# Reshaping a nanobody against synaptotagmin-14

The starting design is a nanobody that sits against the strands and adjoining loops of the mouse synaptotagmin-14 C2 domain.

Target: KYGTLDVTFDYDSERQKLLVTVTAVTDIPTYNRTGGNSWQVHLVLLPIKKQRAKTSIQRGPCPVFTETFKFNHVESEMIGNYAVRFRLYGVHRMKKEKIVGEKIFYLTKLNLQGKMSLPV

Starting nanobody: QVQLQESGGGLVQAGGSLRLSCAASGTKVSDRESGWYRQAPGKEREFVATIFLLGSTFYADSVKGRFTISRDNAKNTVYLQMNSLKPEDTAVYYCAVDNSPNGNDYYWGQGTQVTVSS

The two are predicted to dock like this:
């Protein structure tokens, strides 16, 4: 576990549009907070991976993003074939981005809640 | 350069099982997302399964519970275990390995035929 990702999903089946809001990452372990302590979340709509998004880079032990991203052409009849891949990156000055955590959220689970806390 | 060689296809009766293998060279499967896709005659290529960098998996709804993707990093090989096969699983199966660090494109194999008779 590398932290907890707070996200919100809003799916409009008529317009085939999925909005994903990345609110924050919390509970990042102290041993993962070395160096720059800067974070970014990457989103990819699966399986095709053509639609992708990145949050701004936010600092601190609990980075707050509050950024909303749109994914188009998300067909309701094919909802079981879609997922969003979240990756938490540690961003270090003068170094490559490092993948710290990863979570796959299946869109079939949208029936549960629009707001989710996802361990990464 | 990068080559993906699928194997393990063949003819099998409905209800049977097959294990597909994808041996990779010129790239490491441990550093990349890998997956399986399939294409039946007259149809578009469709997603079957993916295994991600940290080992999480994702399956198409039509195969969930019947197919299992796995990876052997020492052999640089990706597998697809296909159980409880149905005639509608008949297709050419393609291995795909992520072509970039962020997964913008794939390396593809040549495919292996799977035929499920009723």
């Amino acid at each position: 576990k590398y932290g907890t990702l707070d996200v919100t999903f809003d799916y409009d089946s008529e317009r085939q549009k999925l909005l994903v809001t990345v609110t924050a990452v919390t509970d990042i372990p102290t041993y993962n907070r070395t160096g720059g302590n800067s974070w970014q979340v990457h989103l990819v709509l699966l399986p095709i991976k053509k639609q992708r998004a990145k949050t701004s880079i936010q600092r601190g032990p609990c980075p707050v993003f509050t950024e909303t991203f749109k994914f188009n052409h998300v067909e309701s009849e094919m909802i079981g074939n879609y997922a969003v891949r979240f990756r938490l990156y540690g961003v270090h000055r003068m170094k490559k981005e490092k993948i710290v955590g990863e979570k796959i959220f299946y869109l079939t689970k949208l029936n549960l809640q629009g707001k989710m806390s996802l361990p990464v | 350069q990068v080559q993906l060689q699928e194997s393990g296809g063949g003819l099998v009766q409905a209800g049977g099982s097959l294990r597909l293998s994808c041996a990779a060279s010129g790239t490491k499967v441990s550093d990349r997302e890998s997956g399986w896709y399939r294409q039946a005659p007259g149809k578009e290529r469709e997603f079957v399964a993916t295994i991600f960098l940290l080992g999480s998996t994702f399956y198409a709804d039509s195969v969930k519970g019947r197919f299992t993707i796995s990876r052997d990093n020492a052999k640089n090989t990706v597998y697809l275990q296909m159980n409880s096969l149905k005639p509608e699983d008949t297709a050419v199966y393609y291995c795909a390995v992520d072509n970039s660090p962020n997964g913008n494109d794939y390396y593809w194999g040549q495919g292996t035929q799977v035929t499920v008779s009723s």

Numbering runs sequentially along each chain, not by an antibody scheme. The binder's CDR2 lays F52 and F58 against a largely nonpolar patch that includes target L46, I104 and Y106. Binder E33, in CDR1, pairs with target K49, R85 and R87, while CDR3 hydrogen-bonds to target R52 and Y89.

All structures and affinities here are predictions, with no experiments behind them. Each design adds binder mutations to the working design, the best so far, and is compared with it.

## F52W

Binder F52 rests against target L46, R85, E102 and I104. How does tryptophan fare there?

Predicted affinity is lower, and no reliable pose emerges. The larger ring may not fit the available space.

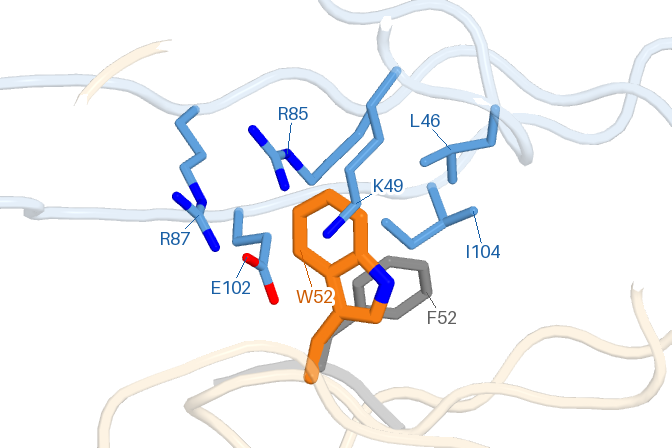
F52W overlaid on the earlier pose near target L46, R85 and I104, with the old side chain gray, the new one orange and target residues blue. Throughout, dashed lines are the polar contacts of just the one model drawn; the text goes by what most predictions agree on, which may be fewer bonds.

## F52N/S56G/F58H/G103Y

Binder F52 and F58 cover the nonpolar patch, S56 grazes target I104, and G103 brushes target R52. What if all four change?

Predicted affinity falls, and the binder's placement becomes uncertain. Making both phenylalanines more polar could weaken the packing, but no single mutation can be blamed.

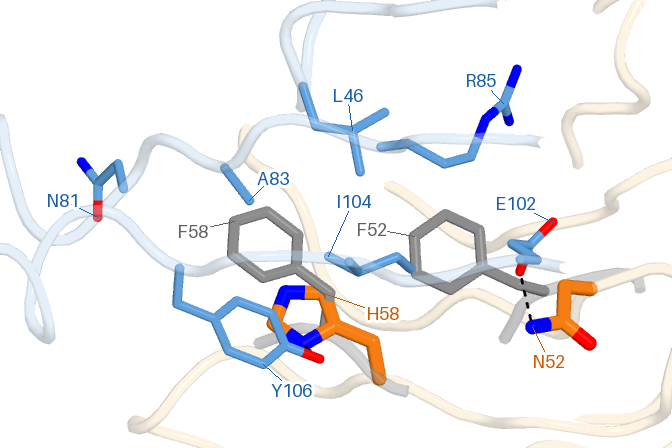
F52N and F58H with target L46, A83, I104 and Y106.

## N104P/Y106D

In CDR3, binder N104 hydrogen-bonds to target R52, and binder Y106 lightly touches target K49. What do proline and aspartate do?

Predicted affinity is higher, and this becomes the working design. Binder P104 only skims target R52, but D106 forms a salt bridge with target K49. The pose shifts: binder D98 gains a bridge to target R87, while N102 loses its hydrogen bonds and F52 leaves target R85. Better charge matching is a plausible cause, though the two mutations are not separated.

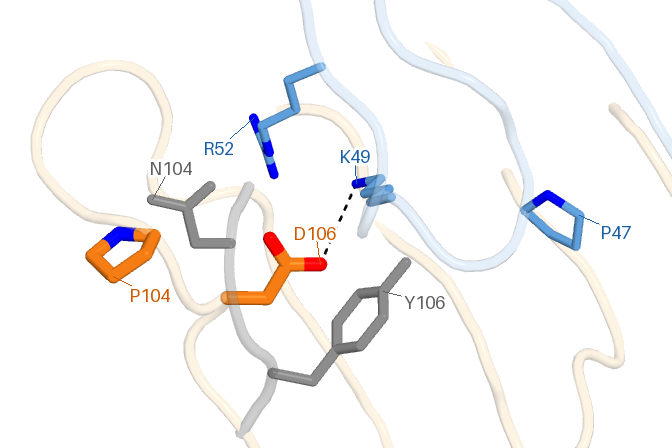
N104P and Y106D with target P47, K49 and R52.

## N102D

Binder N102 now makes only faint contact with target K96. Does a negative charge matter here?

It raises predicted affinity, and the mutation is kept. Binder D102 forms a salt bridge with target K96. Aspartate is close to asparagine in shape, so charge probably supplies the gain.

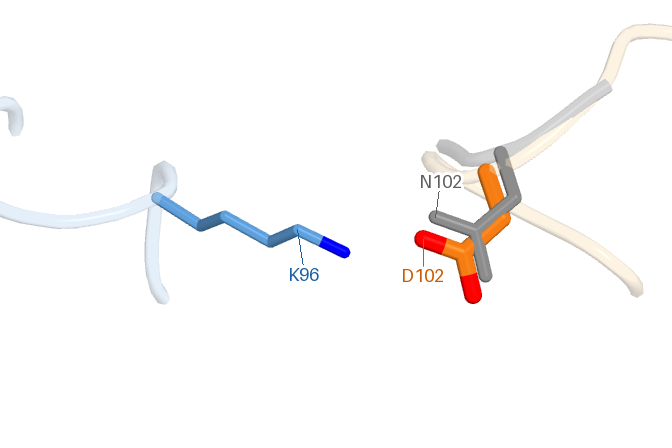
N102D beside target K96.

## F58Y/D98F

Binder F58 lies against target N81, Y82, A83 and Y106, and binder D98 in CDR3 pairs with target K49, R85 and R87. What follows from tyrosine and phenylalanine at these sites?

Predicted affinity is far lower, with no dependable pose. The added hydroxyl or the bulky ring replacing an acid could be responsible.

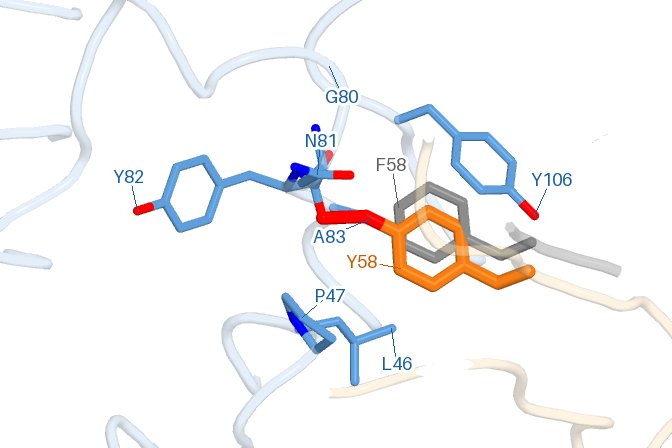
F58Y among target L46, N81, Y82, A83 and Y106.

## L53W

Binder L53, in CDR2, contacts target I99 and E102. What does a larger side chain do?

Predicted affinity is about the same, so leucine stays. The tryptophan spreads along the target strand from I99 to E102, but this extra contact apparently brings no net benefit.

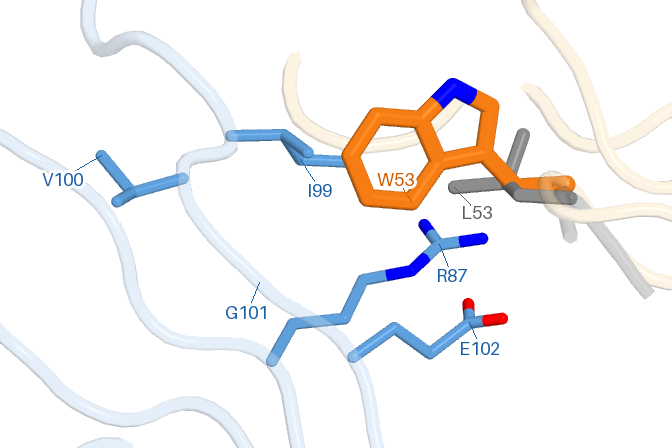
L53W beside target R87 and I99 to E102.

## F52L

In the working design, binder F52 touches target L46 and I104. Can leucine do the same job?

Predicted affinity drops steeply, and the model cannot place the binder with confidence. Hydrophobicity alone seems insufficient, perhaps because leucine lacks the ring's flat face.

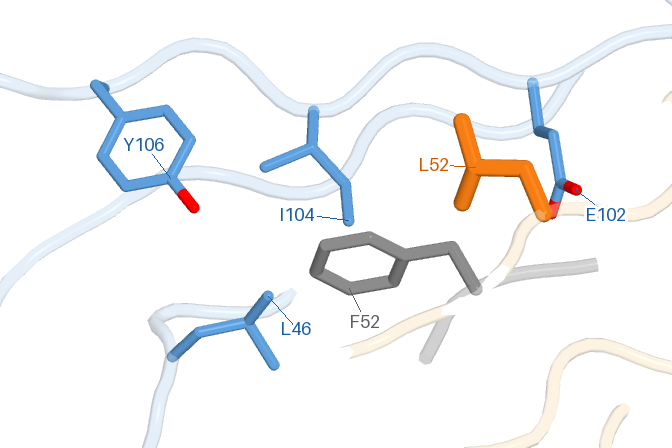
F52L with target L46, E102, I104 and Y106.

## P101G

Binder P101, in CDR3, leans on target Y89. What happens with flexible glycine?

The design has lower predicted affinity. The glycine backbone hydrogen-bonds to target R85 and R87, and new bonds reach target G80 and R52. However, binder D98 and D102 lose their bridges to target R85 and K96, and binder Y37 loses its hydrogen bond to target P47. Proline may hold the loop in a useful shape.

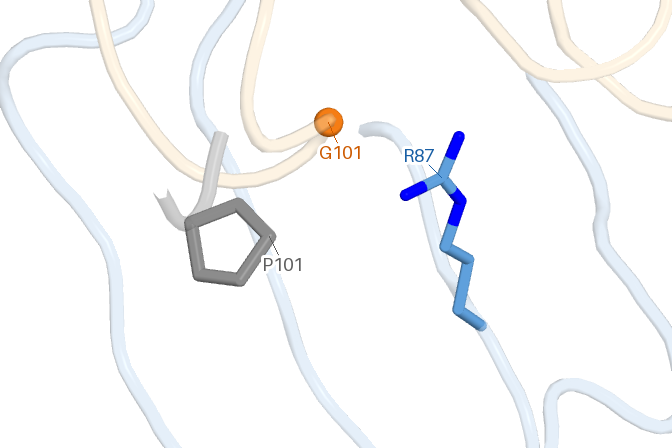
P101G near target R87, with the old binder overlaid on the new pose.

## E33Y

Binder E33 bridges to target K49, R85 and R87, but also lies near the like-charged target E102. How does tyrosine compare?

Predicted affinity is much lower, and no convincing pose remains. Losing the attraction to the basic cluster probably costs more than relieving the repulsion saves.

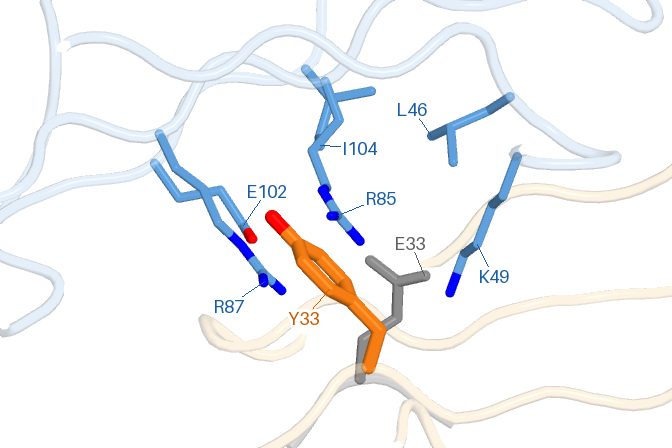
E33Y overlaid on the earlier pose near target K49, R85, R87 and E102.

## D102L

Binder D102 pairs with target K96. What is the effect of leucine, similar in size but nonpolar?

The result is a large fall in predicted affinity and an unresolved pose. Alongside N102D, this suggests that the basic surroundings favor an acid over a neutral amide and suit a hydrocarbon poorly.

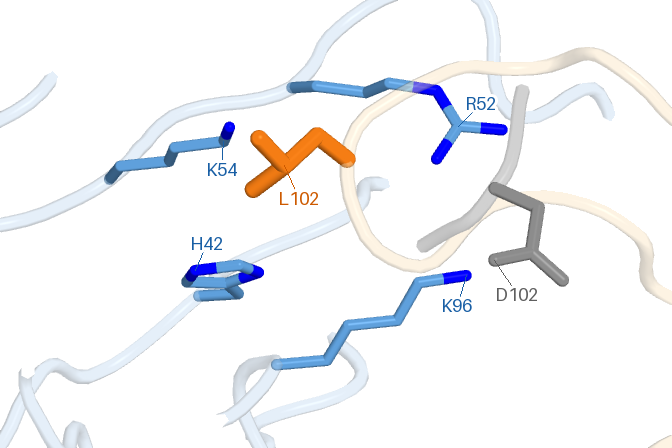
D102L overlaid on the earlier pose near target H42, R52, K54 and K96.

## F52M

Can flexible methionine take the place of binder F52 against target L46 and I104?

Predicted affinity is far lower, and the binding arrangement is uncertain. Like leucine, methionine may fail to reproduce the shape of a rigid ring.

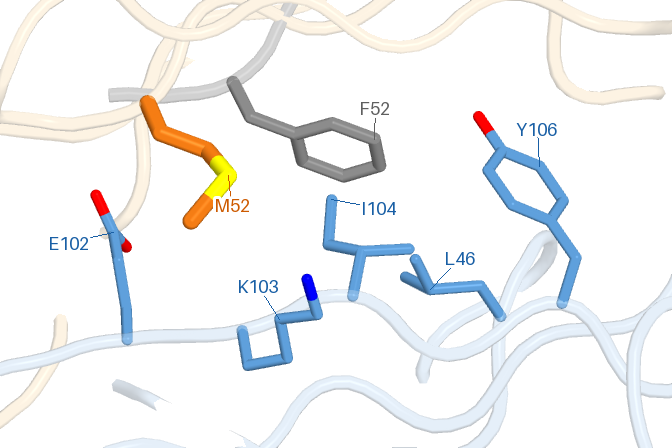
F52M near target L46, E102, I104 and Y106.

## F52Y

Tyrosine keeps the ring that binder F52 presents to target L46 and I104, and adds a hydroxyl. How does it fare?

Predicted affinity falls sharply, without a trustworthy pose. The hydroxyl may crowd the site or lack a partner. Given the tryptophan result too, the preference seems specific to phenylalanine rather than to aromatics generally.

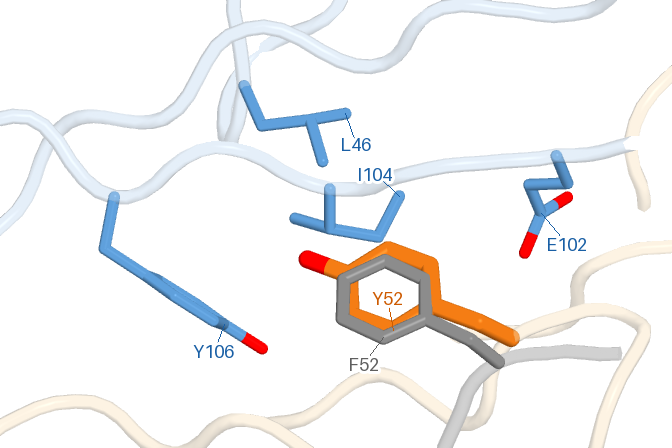
F52Y with target L46, E102, I104 and Y106.

## L54M

Binder L54, in CDR2, now only grazes target E102 and P119. What does methionine change?

Predicted affinity rises, and the mutation joins the working design. Binder M54 merely brushes target E102, so the contacts do not explain the gain.

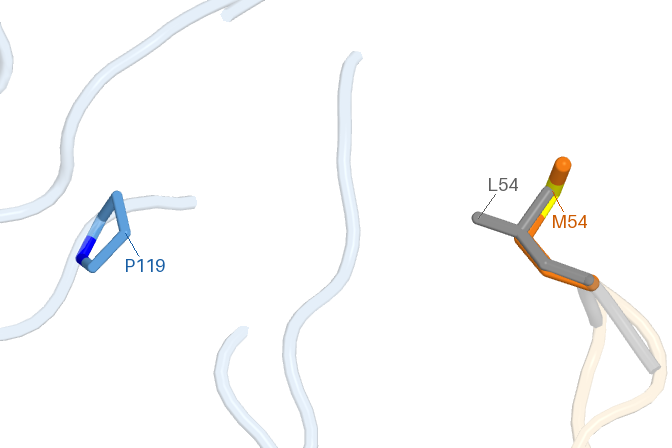
L54M near target P119.

## P101D

Binder P101 rests against target Y89. What does another CDR3 aspartate do here?

It lowers predicted affinity. The aspartate keeps that contact and adds a hydrogen bond to target Y89, while the backbone of binder G103 bonds to target R52. These contacts do not account for the loss; as with glycine, giving up proline's rigidity may be the cost.

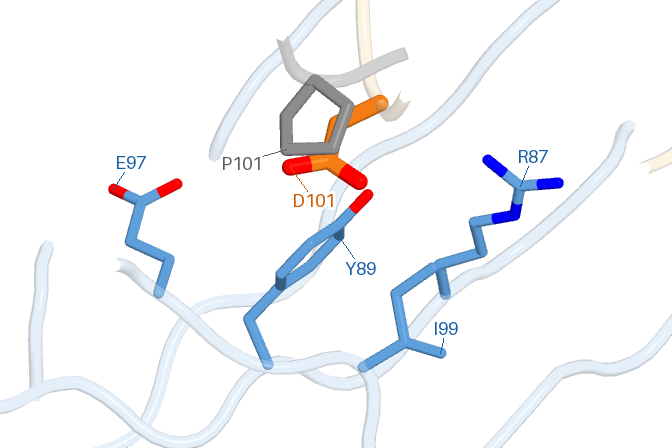
P101D with target R87, Y89, E97 and I99.

## F52R/D98P/S100I/D106H

Binder F52 meets target L46 and I104, and S100 hydrogen-bonds to target R52. Binder D98 pairs with target K49, R85 and R87, and D106 with target K49. What comes of replacing them together?

Predicted affinity is far lower, and no clear pose is found. Removing two acids and adding arginine probably suits this basic face poorly, though losing F52 could be enough by itself.

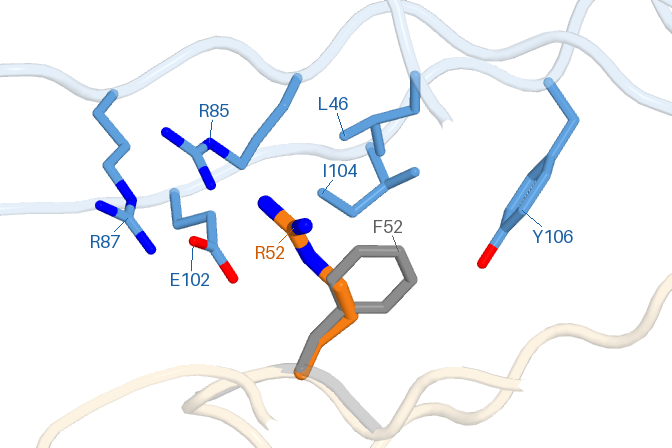
F52R overlaid on the earlier pose near target L46, R85, R87 and I104.

## G103R

Binder G103, in CDR3, has no consistent contact with the target. Does arginine here make a difference?

Predicted affinity is much lower. The arginine finds no lasting partner either. Binder L53 and M54 gain backbone hydrogen bonds to target E102, but binder D98 loses its bridges to target K49 and R85, and binder Y37 its bond to target P47. Added bulk or positive charge may disturb the loop indirectly.

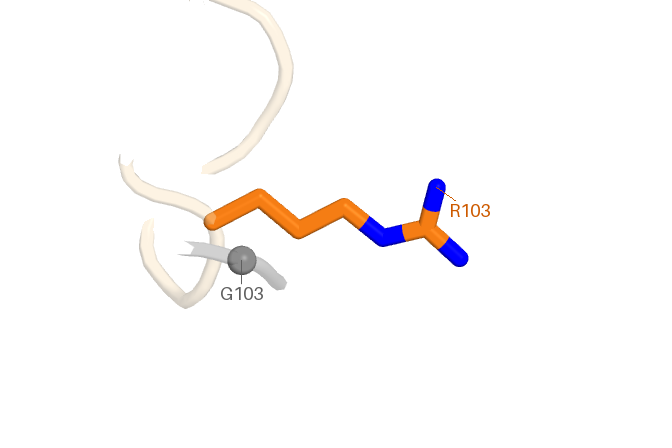
G103R, with no target residue close enough to be drawn.

## L53I

Binder L53 now lies against target E102. How does its isomer isoleucine compare?

Predicted affinity is essentially unchanged, and the working design stands. Isoleucine makes light contact with target R87, I99 and E102. As with tryptophan, the position seems tolerant of different hydrophobic shapes.

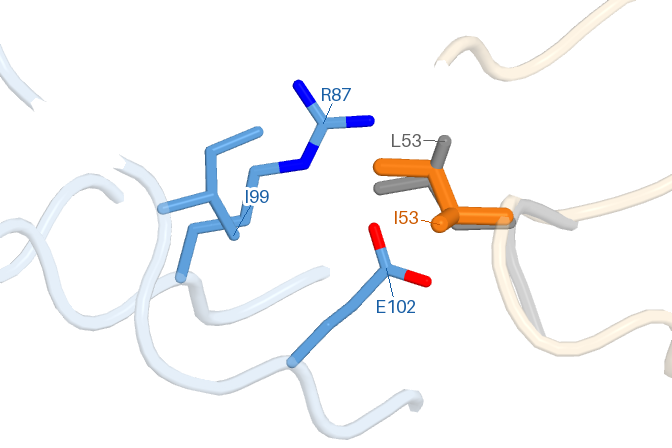
L53I near target R87, I99 and E102.

## E33D/L53I/M54L/D98A

Binder E33 and D98 both pair with target K49, R85 and R87. Target E102 lies close to E33, touches binder L53 and is grazed by M54. What does this combination do?

Predicted affinity is higher, and all four mutations are kept. The pose shifts. Binder D33 bridges to target R85 and R87, giving up K49 but escaping E102, while binder A98 has no stable contact and I53 only light ones. Binder L54 settles against target I99, G101 and E102, with a backbone hydrogen bond to the last.

Binder F52 regains target R85 and S56 meets target E102 and I104, although binder Y37, F58 and P101 lose contact with target P47, N81 and Y89, respectively. Less repulsion and closer CDR2 packing may explain the gain, but no one mutation can take the credit.

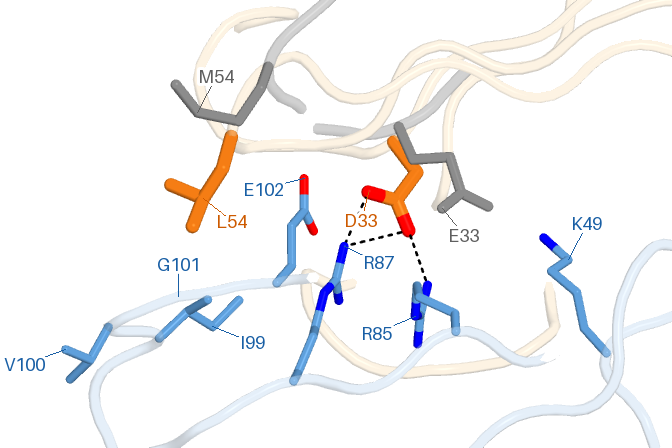
E33D and M54L with target K49, R85, R87 and I99 to E102.

## What the target favors

That last design is the best overall, carrying E33D/L53I/D98A/N102D/N104P/Y106D relative to the start. Its predicted affinity is far higher than the starting design's, and its modelled interface is moderately confident.

Final nanobody: QVQLQESGGGLVQAGGSLRLSCAASGTKVSDRDSGWYRQAPGKEREFVATIFILGSTFYADSVKGRFTISRDNAKNTVYLQMNSLKPEDTAVYYCAVANSPDGPDDYWGQGTQVTVSS

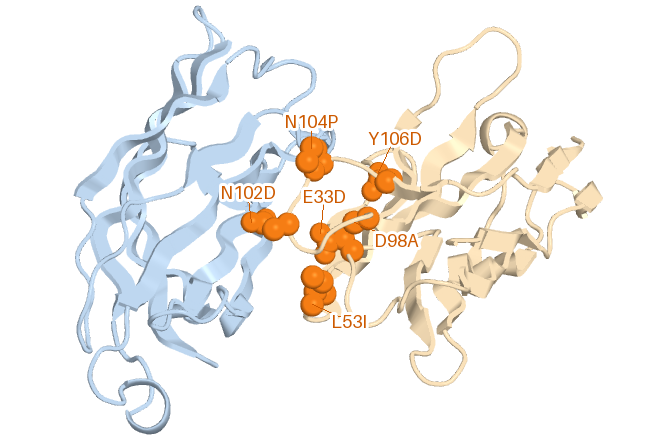
The final complex, with the target pale blue, the binder pale orange and side chains that differ from the start as orange spheres.

The predictions favor nonpolar packing beside well-placed acids. Binder position 52 needs phenylalanine against target L46 and I104. F58 covers the adjoining surface around target Y82, A83 and Y106, though it is never changed alone. Position 53 accepts several hydrophobic side chains, while the choice of leucine or methionine at 54 may depend on the pose.

Acids suit binder positions 33, 102 and 106. In the final model, D33 pairs with target R85 and R87, and D106 with target K49. Binder D102 now bridges to target R52 and R85 and hydrogen-bonds to target H42 and Y89. The acid at binder position 98 is dispensable in the final combination.

The predictions argue against replacing binder F52, putting tyrosine at 33, leucine at 102 or arginine at 103, and exchanging P101 for glycine or aspartate.